Replacements in a nanobody against a DUF6455 protein

The target is a DUF6455 domain-containing protein from Hyphomicrobiales.

Target sequence: MPNSRLLWATKEELSQRYALMDQMMEAQGVDVLAAIRVDGGLAFIEARAKCRYCQHAGVCRRWLLGDGGRRAADFCPNVAFFRSCPRLDS

Starting nanobody, numbered sequentially along the chain: QVQLQESGGGLVQAGGSLRLSCAAAGRTSSIFLMGWFRQAPGKEREFVGTMKISDGEPYYADSVKGRFIISRDNAKNTVYLQMNSLKPEDTAVYYCAARPKVSPGGPDKYYWGQGTQVTVSS

Predicted structure:
């Protein structure tokens, strides 16, 4: 029953995709303010683009809600970027 | 380590209400989500709902949406599940769960309570 999501997004879908990325960073302890400055901001722009067209938004949403059993590394194209970012210490 | 303790389970008639509590102790500042799962006899554990601790935003399974309400206390270390309009199919052991913030790409780790029985008689 699942249909593939089209590669592009409406303005509403884009906003939802960026919110997913922000939540992924929060869930993984990434310092968002520092992340926007990595590589002069270029790395963040690339990460946004990967999330905008990501084929795994449904899996991502379920993972963020606790309704899944997968690691973020199994679906998220931005894990390497998140690993490169400064972390918020608790 | 995070320790979770549920309370508030019991027997209730169909159409009734019940409120579950889950208190978290230990390294509670690391918690990203708290929420509820349930398991009926002979079935797999089922997602009920979660709340993102930082902003209080709840999310519910379709089967309970509109009937169940997740809330939290001011200290953000206790969550509640208000269950209204209960049905016999809501009968299950209810588990509190907490998901901490995780290293990017690292393994997920959940902390679980021991569970509290909810029985809804017809």
């Amino acid at each position: 029953m699942p249909n593939s999501r089209l590669l592009w997004a409406t303005k509403e879908e884009l906003s939802q995709r960026y919110a997913l990325m922000d939540q992924m960073m929060e869930a993984q302890g990434v310092d968002v303010l520092a992340a926007i400055r990595v590589d002069g901001g270029l790395a963040f722009i690339e990460a946004r683009a990967k999330c905008r067209y990501c084929q795994h938004a449904g899996v991502c949403r379920r993972w963020l809600l606790g309704d899944g059993g997968r690691r973020a590394a199994d679906f998220c194209p931005n894990v390497a970027f998140f690993r490169s970012c400064p972390r918020l210490d608790s | 380590q995070v320790q979770l303790q549920e309370s508030g389970g019991g027997l209730v008639q169909a159409g009734g209400s019940l409120r579950l509590s889950c208190a978290a102790a230990g390294r509670t500042s690391s918690i990203f989500l708290m929420g509820w799962f349930r398991q009926a006899p002979g079935k797999e554990r089922e997602f009920v709902g979660t709340m993102k601790i930082s902003d209080g935003e709840p999310y519910y399974a379709d089967s309970v949406k509109g009937r169940f309400i997740i809330s939290r206390d001011n200290a953000k270390n206790t969550v509640y599940l208000q269950m209204n309009s209960l049905k016999p199919e809501d009968t299950a052991v209810y588990y509190c769960a907490a998901r901490p913030k995780v290293s990017p790409g690292g393994p997920d780790k959940y902390y679980w309570g021991q569970g509290t029985q909810v029985t809804v008689s017809s």

All structures and binding effects here are computed, and none has been tested by experiment.

What does P107V, in the binder's CDR3, do to the starting design?

Prediction: Affinity is predicted to be higher. Proline only grazes target R71, whereas valine rests against both G69 and R71. Nearby, binder G105 gains backbone hydrogen bonds to target A72 and A73, and binder G106 gains one to target W63. Removing the proline ring may let the loop settle closer. This candidate becomes the template, on which further replacements are made.

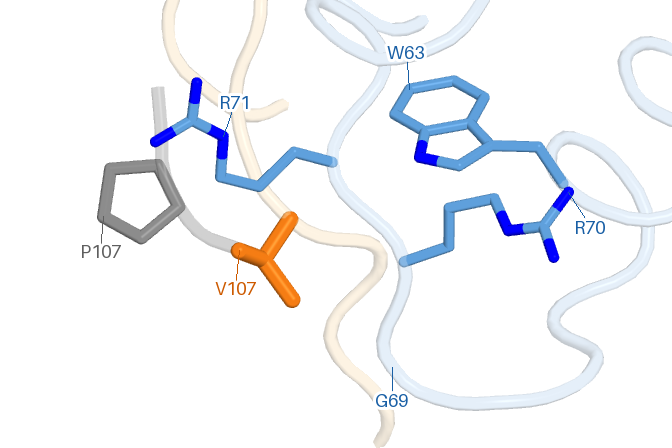
P107V beside target W63, G69 and R71, with the old side chain gray, the new one orange and target residues blue. Throughout, dashed lines are the polar contacts of just the one model drawn; the description keeps to bonds found in a majority of the models.

What happens when F32Y and L33V in CDR1 join V102A and V107D in CDR3?

Prediction: Together they give higher predicted affinity, and the binder shifts position. Its residue 32 keeps target E26 and A27 but leaves Q23 and L64, while its V33 meets target G66. Binder A102 retains the backbone bond to target A27, trades W63 for Q28 and adds a backbone bond to R87. Binder D107 stays against target R71.

Elsewhere, binder F47 gains target G66 and D67, and binder T50 bonds to the backbone of target L65, although binder P104 loses target Q28, F82 and R83. No single replacement can take the credit, and all four enter the template.

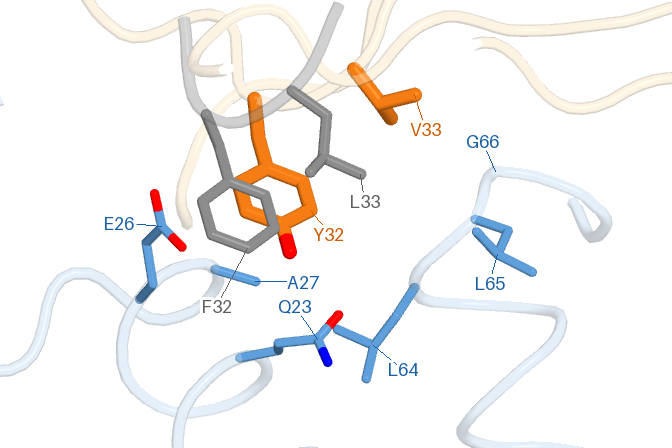
F32Y and L33V with target Q23, E26, A27 and L64 to G66.

How does P104R in CDR3 compare with the template?

Prediction: Predicted affinity is lower. Proline lies against target R87, which the new arginine hardly reaches. Bringing two positive charges together may be unfavorable, and the loop may also miss proline's rigidity. P104 stays.

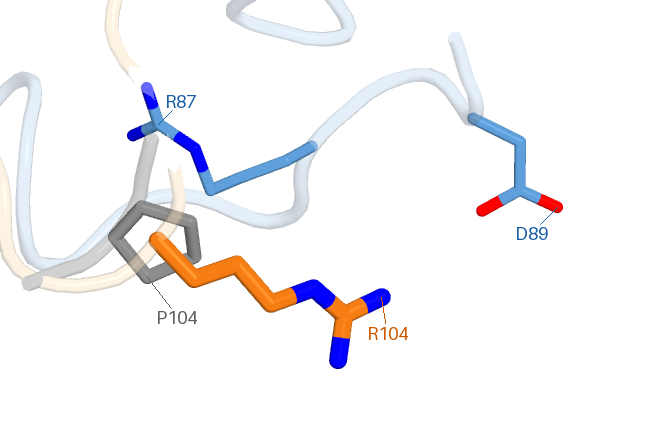
P104R near target R87 and D89.

What if CDR2 exchanges a charged side chain for a hydrophobic one, with K52I?

Prediction: Much lower affinity is expected. Binder K52 forms a salt bridge with E26 on a target helix, and with isoleucine the binder cannot be placed reliably. Isoleucine offers the carboxylate neither a charge nor a hydrogen bond, which suggests that this pair anchors the interface. The template keeps K52.

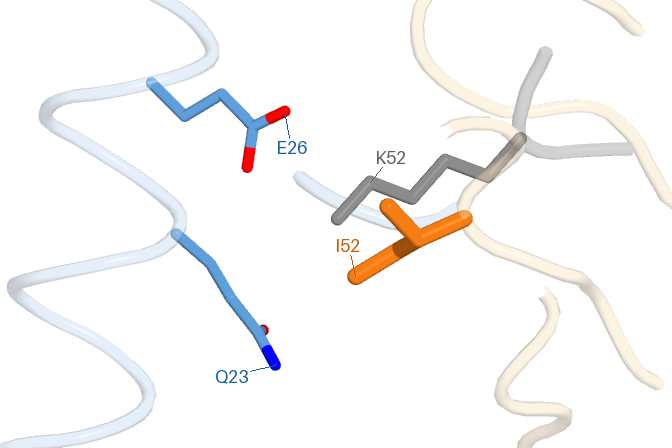
K52I with target Q23 and E26.

What follows from pairing Y32F in CDR1 with Y110I in CDR3?

Prediction: This candidate has higher predicted affinity. Binder F32 holds target E26 and A27 and regains L64, a nonpolar neighbor that plausibly suits a ring without a hydroxyl. Binder I110 still lies against target G66, but gives up tyrosine's hydrogen bond there and its contact with G68. Binder V33 and T50 move their packing from target G66 to L65. The two effects cannot be separated, and both replacements are carried forward.

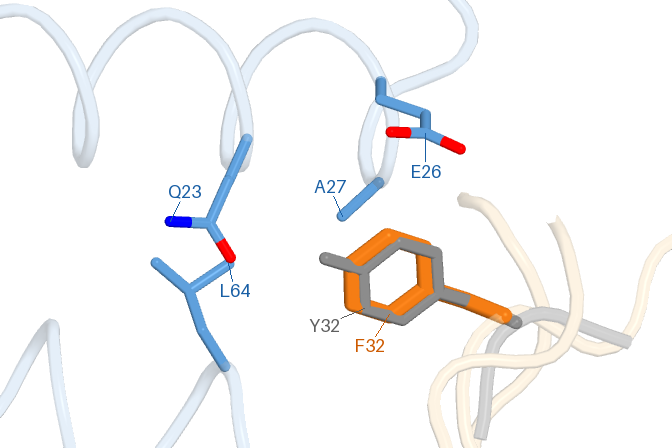
Y32F among target Q23, E26, A27 and L64.

How does a larger side chain, V33F, fare in CDR1?

Prediction: Computed affinity is far lower. Valine sits against target L65, while phenylalanine meets G66 instead. The ring may be too bulky to keep the fit against leucine, and glycine offers little hydrophobic surface in return. V33 remains.

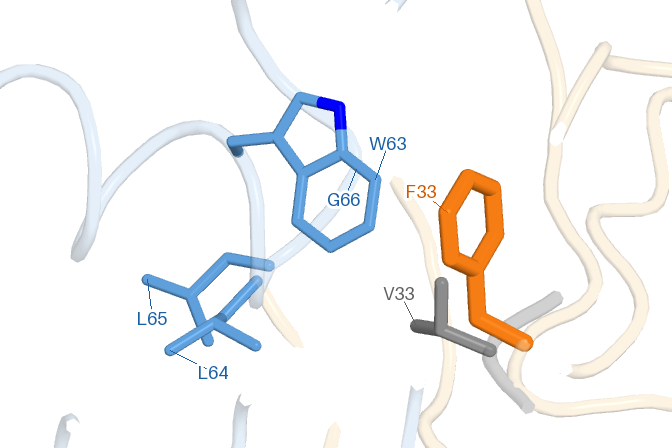
V33F beside target W63, L64, L65 and G66.

What is the combined effect of F32Y in CDR1, K52I and E57S in CDR2, and P104R in CDR3?

Prediction: Predicted affinity is much lower, and no dependable binding arrangement emerges. In the template, binder F32 touches target E26, A27 and L64, binder K52 pairs with target E26, and binder P104 skims target R87. Binder E57 has no consistent partner. K52I was very costly alone and could explain this result, though the others may contribute. None is kept.

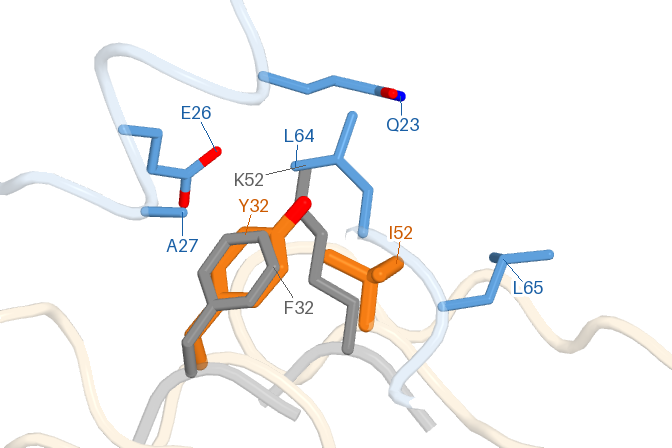
F32Y and K52I with target Q23, E26, A27, L64 and L65.

What comes of D107N, which removes a CDR3 charge while keeping nearly the same shape?

Prediction: The candidate's predicted affinity is far lower. Aspartate only brushes target R71 in this template, and asparagine makes no lasting contact. So faint a contact hardly explains the size of the effect, although attraction between opposite charges can act without close packing. D107 is retained.

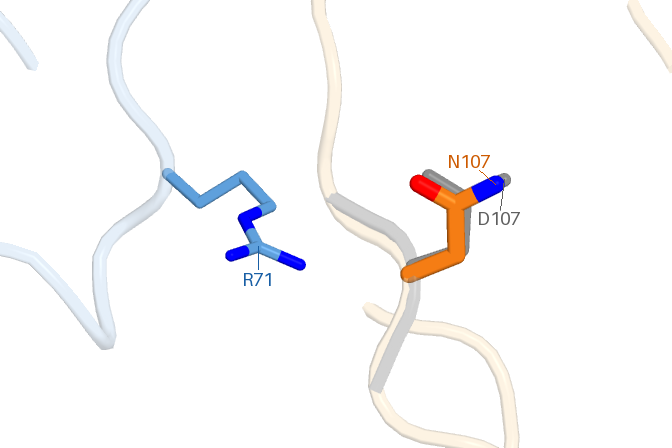
D107N near target R71.

Suppose two side chains each grow by one carbon, with V33I in CDR1 and D108E in CDR3. What then?

Prediction: Modeled affinity is much lower, and the binder's placement becomes uncertain. In the template, binder V33 rests on target L65. Binder D108 lies against target W63, hydrogen-bonds to Q28 and the backbone of A72, and forms a salt bridge with R83. Extra length could upset that network, but this pair does not show which replacement is responsible. The template is unchanged.

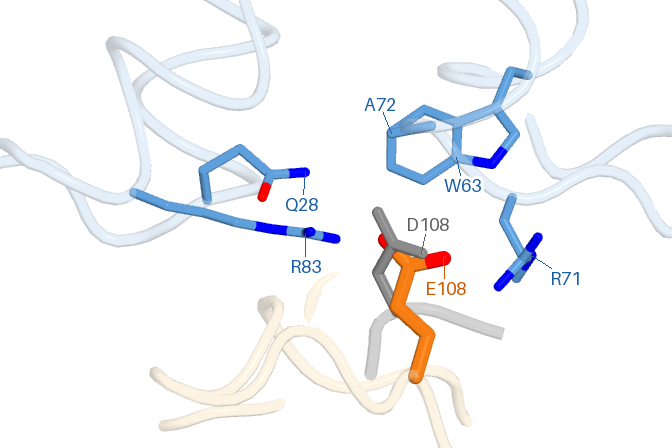
D108E among target Q28, W63, R71, A72 and R83.

Which way does S54I in CDR2 move the design?

Prediction: It moves to far lower predicted affinity. Serine donates a hydrogen bond to target E26, which isoleucine merely grazes. Binder K52 also loses its salt bridge to target E26 and bonds to Q23 instead. The serine and lysine thus seem to hold the glutamate together. S54 stays.

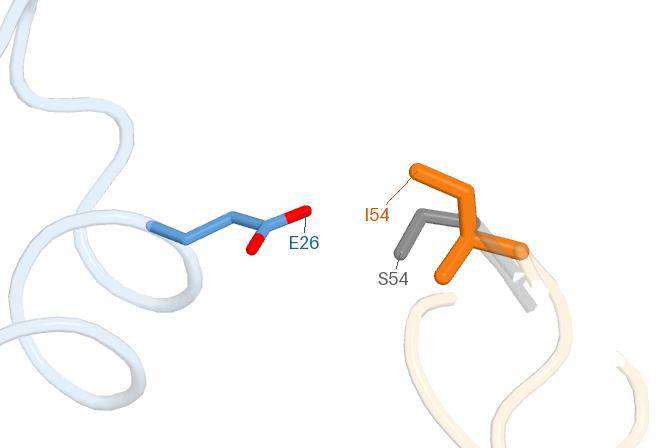
S54I beside target E26.

And what about a charged residue at the same position, S54E?

Prediction: Again the expected affinity is much lower. The template's hydrogen bond from S54 to target E26 gives way to a complex too uncertain to interpret. A likely reason is that a donor has been replaced by a negative charge facing another negative charge. The candidate is set aside.

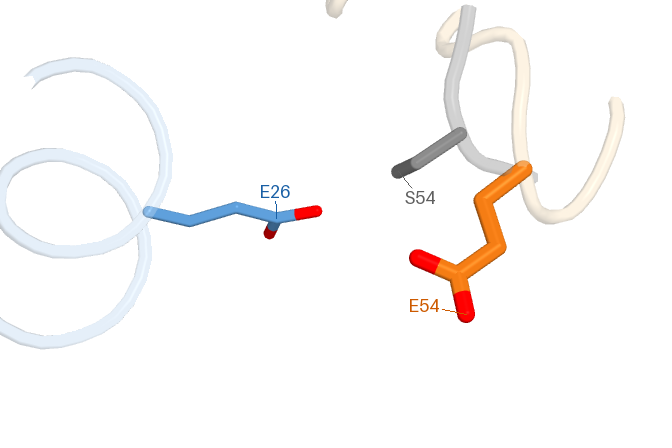
S54E beside target E26.

What does stiffening CDR3 with G106P do?

Prediction: It leaves predicted affinity far lower, with no trustworthy bound structure. The backbone of binder G106 hydrogen-bonds to target R83 in the template. Glycine can adopt backbone angles that proline cannot, so the loop may be unable to keep its shape. The template retains glycine.

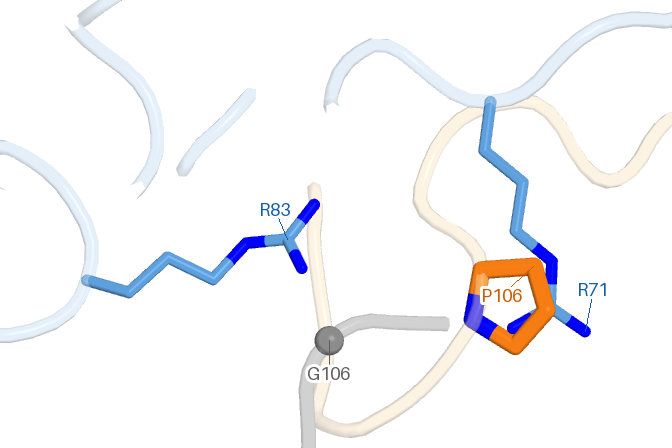
G106P laid onto the earlier design's pose, with target R71 and R83.

How does D108E in CDR3 behave on its own?

Prediction: Affinity is computed to be much lower. Aspartate engages target Q28, W63, A72 and R83, whereas the glutamate candidate finds no reliable placement. Since the charge is the same, side-chain length probably matters. This replacement is enough to account for the earlier result with V33I, whose own effect remains unknown. D108 stays.

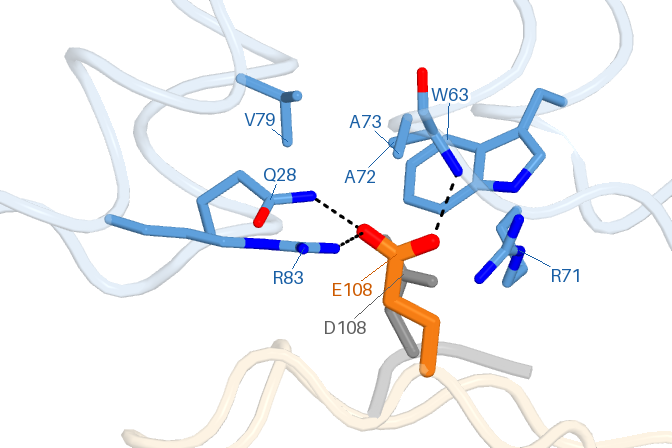
D108E with target Q28, W63, R71, A72 and R83.

What is the effect of adding a methyl group in CDR3, with S103T?

Prediction: Predicted affinity is higher. Serine and threonine both make only glancing contact with target R87, so the contacts do not explain the gain. Threonine's branching might steady the loop, but that is conjecture. T103 joins the template.

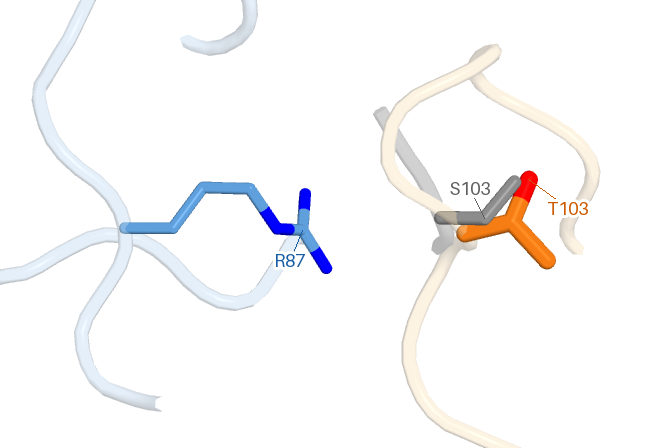
S103T near target R87.

Where do D55S and E57S in CDR2, together with P104S and I110P in CDR3, lead?

Prediction: They lead to much lower predicted affinity. Binder positions 55 and 57 have no stable partner before or after. Serine at 104 loosens the contact with target R87, and proline at 110 leaves target G66 to skim G68 and G69. Binder R99 gains a bond to the backbone of target W63, but binder S54 loses its hydrogen bond to target E26, and binder D107 loses the salt bridge it makes with target R71 in this template. Removing one proline and adding another may reshape CDR3, though no replacement is isolated. All four are dropped.

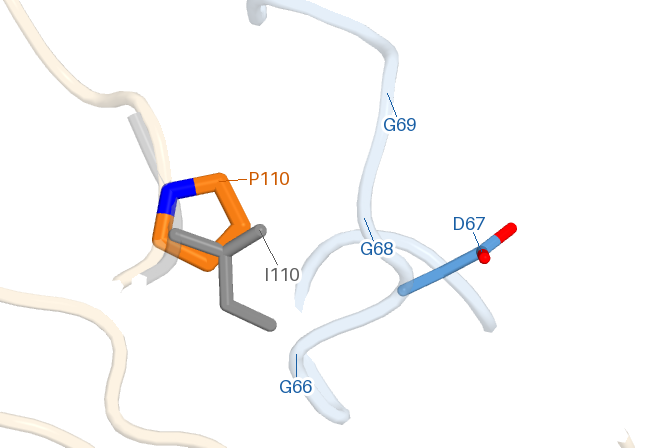
I110P along target G66, D67, G68 and G69.

How does the interface respond to T50P in CDR2?

Prediction: Far lower affinity is predicted. Both residues touch target L65, but only threonine hydrogen-bonds to its backbone. Proline has no donor and may also distort the binder's strand, so packing alone appears insufficient. T50 is kept.

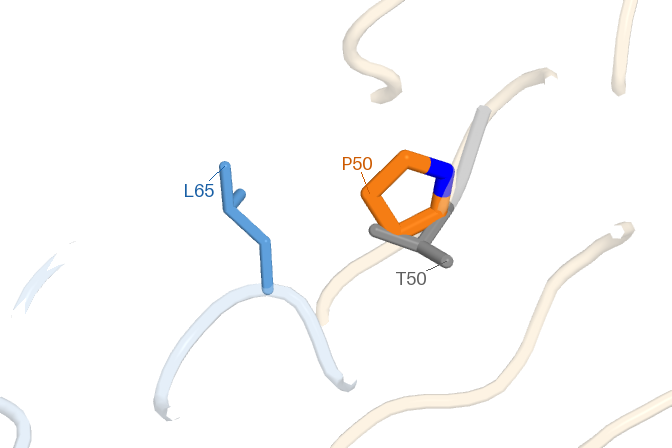
T50P beside target L65.

What happens with a small polar side chain in CDR3, D107S?

Prediction: Modeled affinity comes out much lower. The salt bridge to target R71 disappears, and serine finds no regular partner. Binder D108 also loses its bond to target Q28 and its contact with R71. Taken with D107N, this suggests that the present loop depends on a negative charge here, even though neutral valine improved on proline in the starting design. D107 remains.

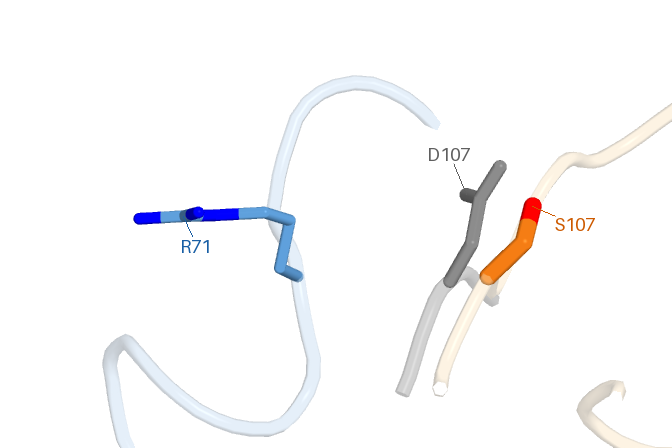
D107S near target R71.

What if a CDR2 side chain is removed altogether, with S54G?

Prediction: The result is far lower predicted affinity. Glycine loses the hydrogen bond to target E26, and binder K52 again turns from target E26 to Q23. Binder F32 also leaves target E26, and new contacts of binder F32 with target W63 and binder V33 with target G66 apparently do not compensate. Isoleucine, glutamate and glycine differ widely, but all lack serine's hydroxyl, which is probably what this position needs. S54 is kept.

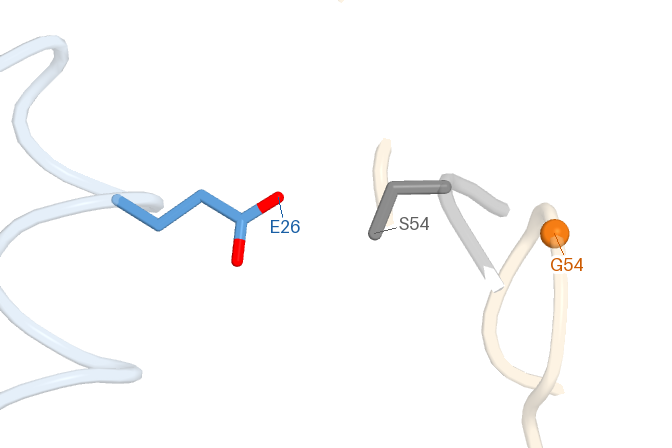
S54G beside target E26.

The best design is the template produced by S103T. It differs from the start by L33V, V102A, S103T, P107D and Y110I, with position 32 back at phenylalanine. Its predicted affinity is much higher than the starting design's, and its interface is modeled with confidence.

Final sequence: QVQLQESGGGLVQAGGSLRLSCAAAGRTSSIFVMGWFRQAPGKEREFVGTMKISDGEPYYADSVKGRFIISRDNAKNTVYLQMNSLKPEDTAVYYCAARPKATPGGDDKIYWGQGTQVTVSS

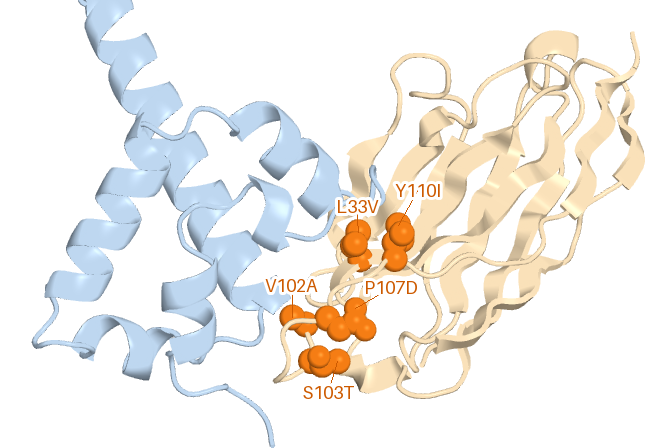
The whole final complex, with the target pale blue, the binder pale orange and side chains that differ from the start as orange spheres.

What, then, does this target want from a binder? At target E26, the predictions favor a positive charge and a small hydrogen-bond donor working together, supplied by binder K52 and S54. Around target A27, L64 and L65, they favor nonpolar packing from an aromatic F32 and a compact V33 on the binder. Binder Y59 also covers target L65, and binder T50 bonds to its backbone. The binder's F37, F47 and I110 lie along the target loop at G66 and D67.

In CDR3, the predictions favor two aspartates: binder D107 to pair with target R71, and binder D108 to fit among target Q28, W63, R71 and A72. The loop also uses the backbone of its A102 to bond to target A27 and R87, and does best among the residues tried with threonine at 103, proline at 104 and glycine at 106.

The predictions argue against removing either polar partner of target E26, neutralizing binder D107 or lengthening binder D108. They also disfavor a bulky ring at binder position 33, proline at 50 or 106, and like charges facing each other, as with glutamate at 54 or arginine at 104.